The target is a bacterial protein with a transposase IS200-like domain, and its site is a largely helical surface rich in aromatic and basic side chains. The binder is a 93-residue minibinder. No experiment stands behind the structures or binding outcomes here; all are predictions.

Target sequence: MPGPLHFSRRNLPHFRLDGASYFITWRLHPTQKELSETERDGVVAILRRFEGHRYRLHGYVVMNDHVHVMVEAVEPWRLHQILHSWKSFSAYTLQRRYGRLGSVWQDESFDRVIRDEAEYAEKRTYILNNPAKRWPNMAGYPWVWAVGE

Starting binder: NALKKELAEATDEVVEALGLLEAGPPTKEQVKKAVAIVKKALKNPKASKEIKKLLKKAIDIIYQLYEARDDETKREELADKLLKTRGKILEAA

A model of the two together, with the target as the first chain:
């Protein structure tokens, strides 16, 4: 049975043509109140800031206290640089426009390489379903998106 | 808190003067304007020694942004550091 270690780039040419795709999570610092709706707008704007130049977004969800993103870095940009920029500029936005103080995000972030089409589909579904899992009766959650949606 | 409000406004003016959100290389004129804003903030007698140290660090980062004008990834690292320094200034105020 093939696992991720046996996956070849040639078997997913469209999916991996330009580089590796990653699934990323980071969380609000525990001292911070949950993100308001207007603050979630600000975070989404920062995620989209350099789409098409530094990275290609495949999906995201901005929840009340954490963020998930599916992303493909565009050379010469590395994932670490993209993630640092997203966190620093979104923290600035939250501090400047909404009066937040101190560390906005936890220092840790979690990332993992998406290795094949099955993993990609799984993470895409996870992102799209995240709001309904948390708030089962909510319709039309604005701060979620994925390619093909 | 009057000091915190003043420092927030000054550091926002620095971000605007440098075009930090546009991520292009700053010009010499933009650097001079940003440094002048920080030097004005250094004159506030209510600023603690810690705040003055952070403001001086901000000046150093601003000059490094100009030195890195041909290196987009280095400029982004410095921009991140500048925004983090702003956060520390406001936390200390």
């Amino acid at each position: 049975m093939p696992g991720p270690l046996h996956f070849s780039r040639r078997n997913l040419p469209h999916f991996r043509l330009d580089g590796a795709s990653y699934f990323i999570t980071w969380r609000l610092h525990p001292t911070q109140k949950e993100l308001s709706e207007t603050e979630r707008d600000g975070v989404v704007a920062i995620l989209r800031r350099f789409e098409g130049h530094r990275y290609r977004l495949h999906g995201y969800v901005v929840m009340n206290d954490h963020v998930h993103v599916m992303v493909e870095a565009v050379e010469p940009w590395r994932l670490h640089q993209i993630l640092h920029s997203w966190k620093s500029f979104s923290a600035y936005t939250l501090q400047r426009r909404y009066g937040r103080l101190g560390s906005v995000w936890q220092d840790e972030s979690f990332d993992r390489v998406i290795r094949d089409e099955a993993e990609y589909a799984e993470k895409r579904t996870y992102i799209l379903n995240n709001p309904a899992k948390r708030w089962p009766n909510m319709a039309g959650y604005p701060w979620v998106w994925a390619v093909g949606e | 808190n009057a000091l915190k409000k003043e420092l927030a406004e000054a550091t926002d003016e620095v971000v605007e003067a440098l075009g930090l959100l546009e991520a292009g290389p700053p010009t010499k004129e933009q650097v001079k304007k940003a440094v002048a804003i920080v030097k004005k903030a250094l004159k506030n007698p209510k600023a603690s020694k810690e705040i003055k140290k952070l403001l001086k660090k901000a000046i150093d980062i601003i000059y490094q942004l100009y030195e890195a004008r041909d290196d987009e990834t280095k400029r982004e690292e410095l921009a991140d550091k500048l925004l983090k320094t702003r956060g520390k200034i406001l936390e200390a105020a």

On the target, helices supply Arg49, Phe50, the stretch from Gln81 through Ser88, Phe89 and Tyr92, and then Gln95 and Arg96, while loops add His53, Arg54, Pro76 and Trp77. The binder meets them with helix 1, the following loop and helix 4. The starting design is the first incumbent.

The first candidate carries L20I, and predicted binding is greatly diminished. The binder's loop residue Leu20 hydrogen-bonds to the target's Arg49 through its backbone, whereas the variant has no reliable bound pose. Isoleucine has the same backbone groups, so that bond alone does not explain the loss.

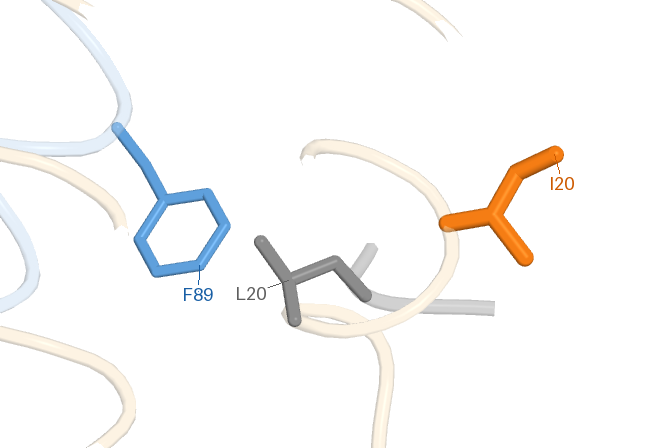
L20I, overlaid on the earlier pose near the target's Phe89, with the old side chain gray, the new one orange and target residues blue. These views use one predicted model apiece and draw its polar contacts as dashes; only those that persist from model to model count as bonds in the text.

The complex bearing D12V is likely far looser than the incumbent's. Asp12, on binder helix 1, hydrogen-bonds to the target's Tyr92 and lies against Arg96 in a salt bridge. Valine can make neither polar interaction, which may be why no convincing complex emerges.

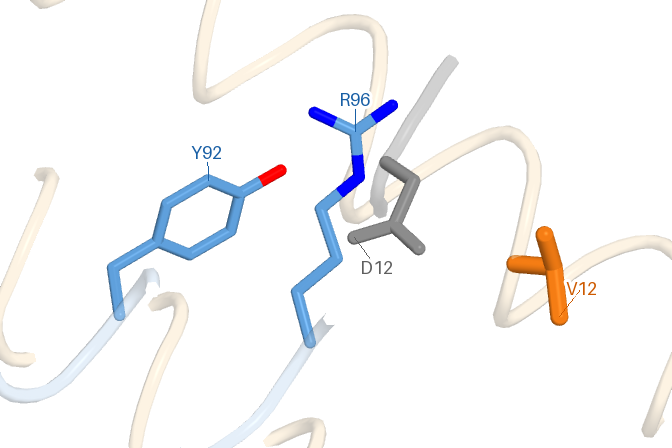
D12V, overlaid on the earlier pose, with the target's Tyr92 and Arg96.

In terms of predicted binding, R86N is a large step backward. Arg86, on binder helix 4, rests against the target's Tyr92, and with asparagine the binder's placement becomes uncertain. The shorter side chain probably cannot cover the ring as arginine does.

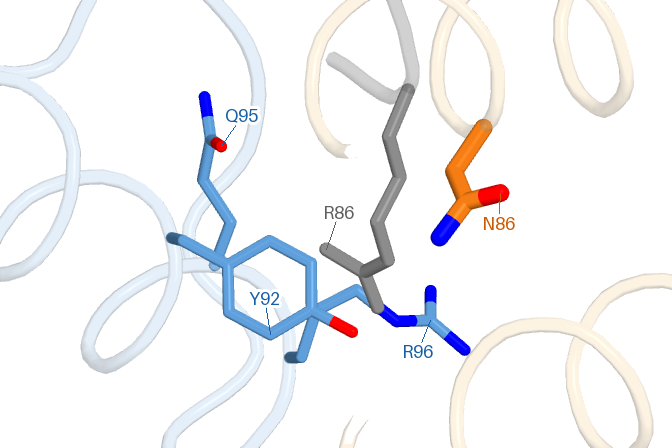
R86N with the target's Tyr92, Gln95 and Arg96.

Under L20W, the interface is expected to become much weaker. The pose in which the binder's Leu20 backbone meets the target's Arg49 again gives way to no dependable arrangement. With both a beta-branched and a bulky replacement faring badly, the loop may depend on leucine's particular shape.

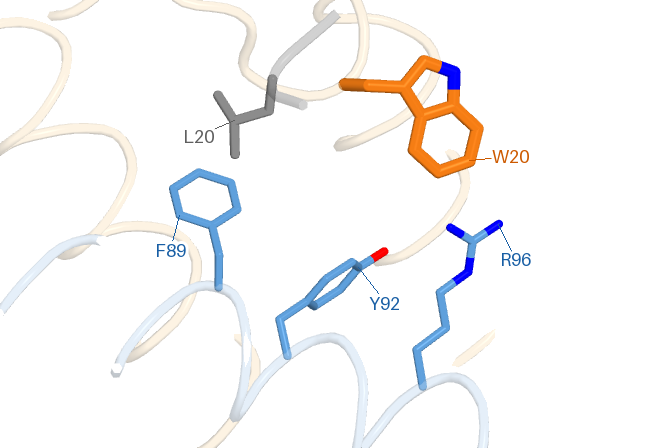
L20W, overlaid on the earlier pose, with the target's Phe89, Tyr92 and Arg96.

Summed up briefly, the prediction for T73I is much better. Thr73, on binder helix 4, touches the target's Trp77; isoleucine keeps that contact and also reaches Pro76. Trading a hydroxyl for more hydrocarbon plausibly suits these largely nonpolar rings. Elsewhere, the binder's Leu20 settles against the target's Phe89. This candidate becomes the incumbent.

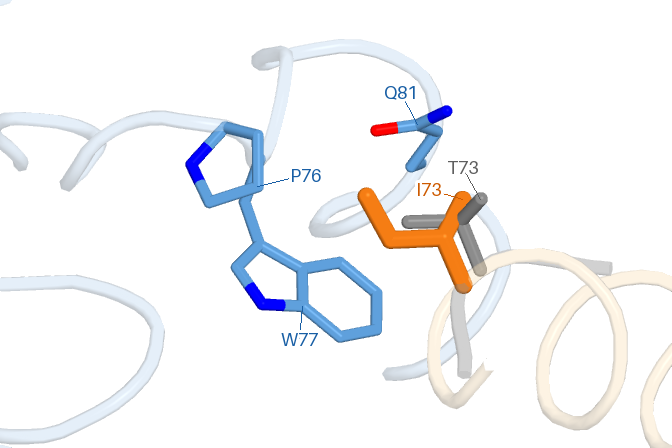
T73I with the target's Pro76, Trp77 and Gln81.

With L21Q, predicted binding is essentially preserved. Like leucine, glutamine at this binder loop position leans on the target's Phe89 and bonds to Arg49 through its backbone. The polar tip appears tolerated, but the change is not kept.

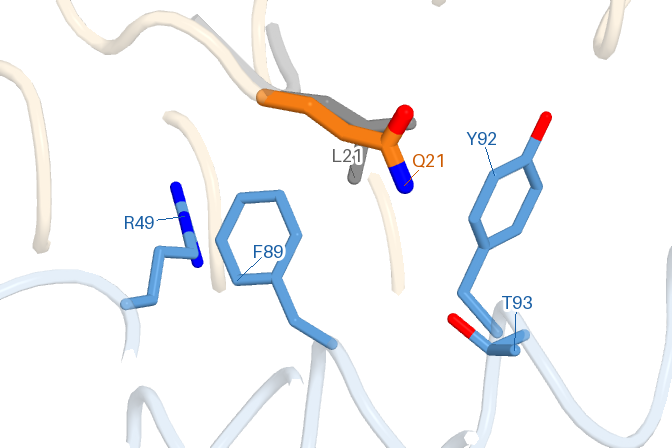
L21Q with the target's Arg49, Phe89, Tyr92 and Thr93.

The complex formed with D12Y is likely much looser than the incumbent's. Tyrosine still lies against the target's Arg96, but loses Asp12's salt bridge to it and the hydrogen bond to Tyr92. The binder's Arg86 gains a hydrogen bond to the target's Gln95, while its Asp80 stops packing against Ser88. Bulk seems a poor substitute for the carboxylate.

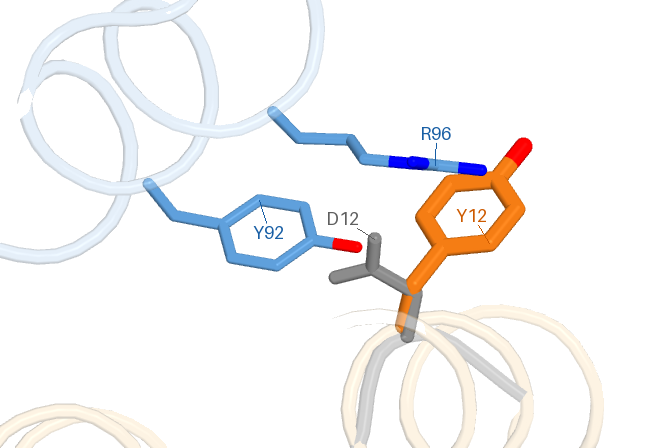
D12Y with the target's Tyr92 and Arg96.

For predicted binding, L21V is neither a real gain nor a real loss, and the incumbent stays. Valine retains leucine's backbone bond to the target's Arg49 and its contact with Phe89, suggesting that binder position 21 is undemanding about side-chain length.

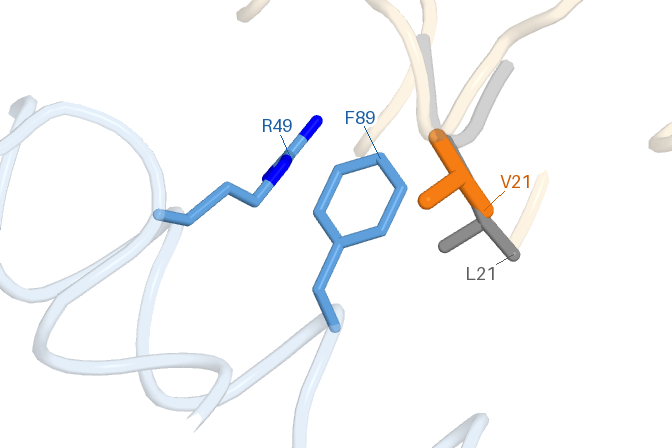
L21V with the target's Arg49 and Phe89.

Under E16D, the modelled interface becomes stronger. Glu16, on binder helix 1, forms a salt bridge with the target's Arg96 in the starting design but only grazes it in the incumbent. Aspartate restores the bridge, perhaps because its shorter side chain holds the charge in a better place. Although the binder's Glu76 loses a salt bridge it had acquired with the target's Arg49, the change is carried forward alongside T73I.

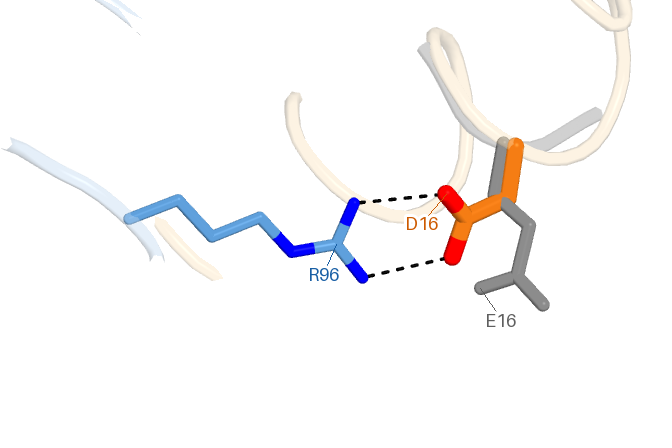
E16D with the target's Arg96.

The short verdict on L83D is far worse predicted binding. Leu83, on binder helix 4, nestles among the target's Ser88, Phe89 and Tyr92, and the aspartate variant finds no credible pose. Burying a charge against aromatic rings, while giving up hydrophobic contact, is the likely cost.

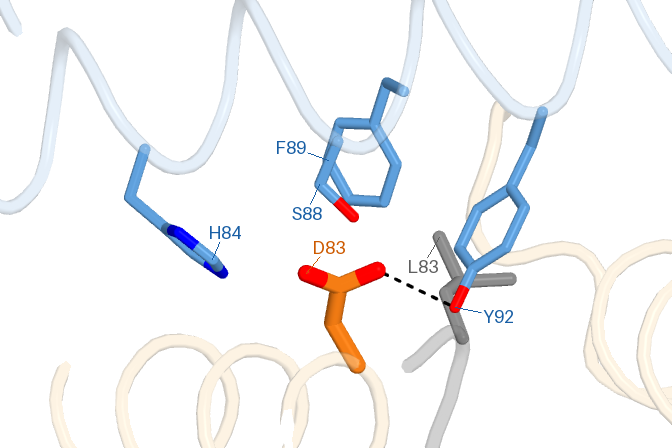
L83D with the target's His84, Ser88, Phe89 and Tyr92.

With E72G, computed binding is sharply diminished. Glu72, on binder helix 4, hydrogen-bonds to the target's His53, forms a salt bridge with Arg54, and lies against His53 and Trp77. Glycine leaves only a faint touch on Trp77 and may also destabilize the helix. A new hydrogen bond from the binder's Glu77 to the target's Gln81 does not compensate.

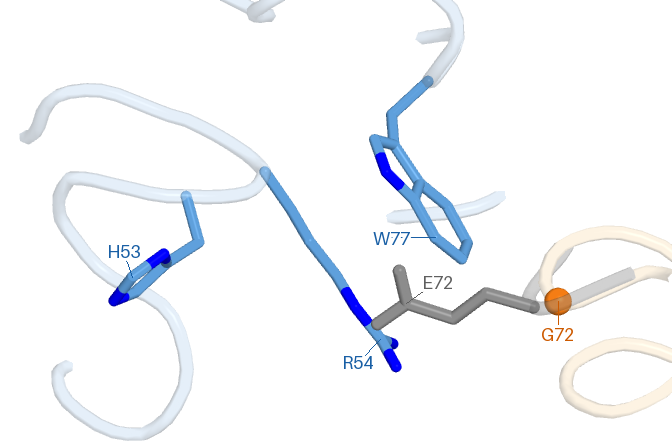
E72G with the target's His53, Arg54 and Trp77.

The complex bearing E72Q is likely far looser than the incumbent's. Glutamine keeps the packing against the target's Trp77 but loses the interactions with His53 and Arg54. Because it is nearly glutamate's size, the result points to the negative charge as what binder position 72 needs.

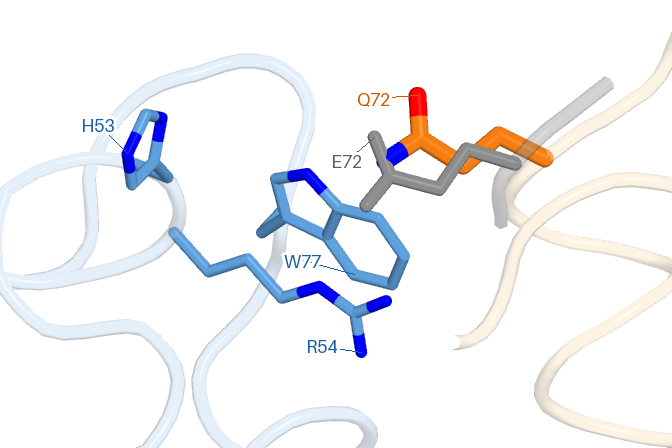
E72Q with the target's His53, Arg54 and Trp77.

In predicted binding, D12E falls far behind the incumbent. The charge is retained, yet no trustworthy pose replaces the one in which the binder's Asp12 engages the target's Tyr92 and Arg96. Taken with the valine and tyrosine results, this suggests that the position needs both a carboxylate and aspartate's short reach.

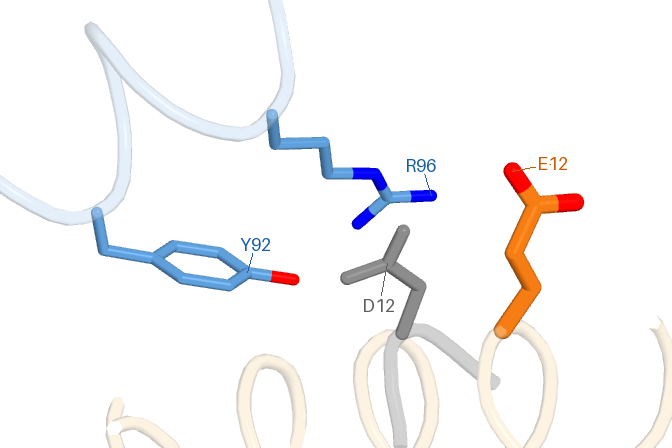
D12E, overlaid on the earlier pose, with the target's Tyr92 and Arg96.

Under D80I, the interface is predicted to become stronger. Asp80, on binder helix 4, hydrogen-bonds to the target's Ser88; isoleucine gives that up and instead fits against His84, Ser85 and Ser88. The binder's Glu76 also regains its salt bridge with the target's Arg49. Broader packing may be worth more here than a hydrogen bond for which water competes. This candidate takes over as incumbent.

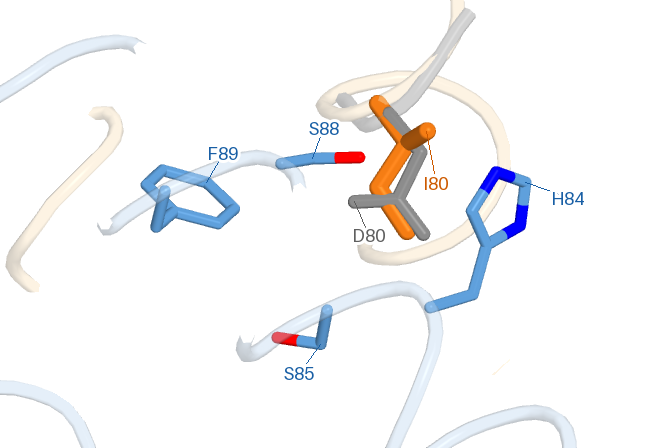
D80I with the target's His84, Ser85, Ser88 and Phe89.

In a word, the prediction for E22L is neutral. Glutamate and leucine at this binder loop position both merely brush the target's Phe50, so their different chemistry probably has little to act on. The change is not kept.

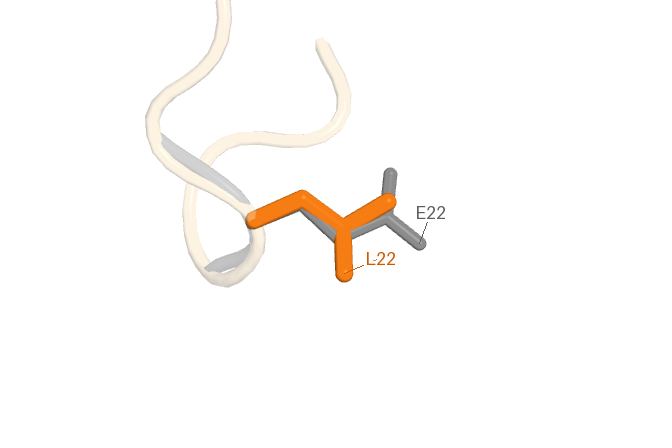
E22L, with no target residue close enough to be drawn.

The best design combines T73I, E16D and D80I. It has a confidently modelled interface and is predicted to bind far better than the starting design.

Final binder: NALKKELAEATDEVVDALGLLEAGPPTKEQVKKAVAIVKKALKNPKASKEIKKLLKKAIDIIYQLYEARDDEIKREELAIKLLKTRGKILEAA

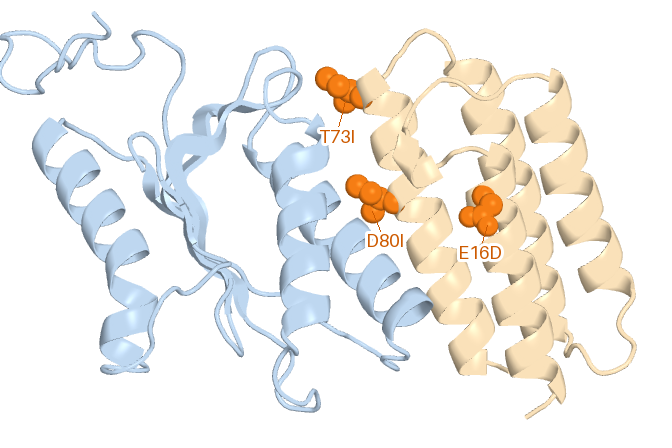
The final complex, with the target pale blue, the binder pale orange and the side chains that differ from the start as orange spheres.

Against this target, the predictions favor well-placed acids facing the arginines, with nonpolar packing between them. At one end, the binder's Asp12 and Asp16 pair with the target's Arg96, and Asp12 also bonds to Tyr92. At the other, the binder's Glu72 engages His53 and Arg54, while its Glu76, never varied, bridges Arg49 and Arg54.

For packing, the predictions favor isoleucine at binder position 73 against the target's Pro76 and Trp77, and at 80 along His84, Ser85 and Ser88. They also favor keeping the binder's Leu20 on the target's Phe89, Leu83 against Phe89 and Tyr92, and the long Arg86 over Tyr92. Binder positions 21 and 22 tolerate the replacements tried. The changes to avoid are lengthening or neutralizing Asp12, removing the charge of Glu72, reshaping Leu20, shortening Arg86 and putting an acid at position 83.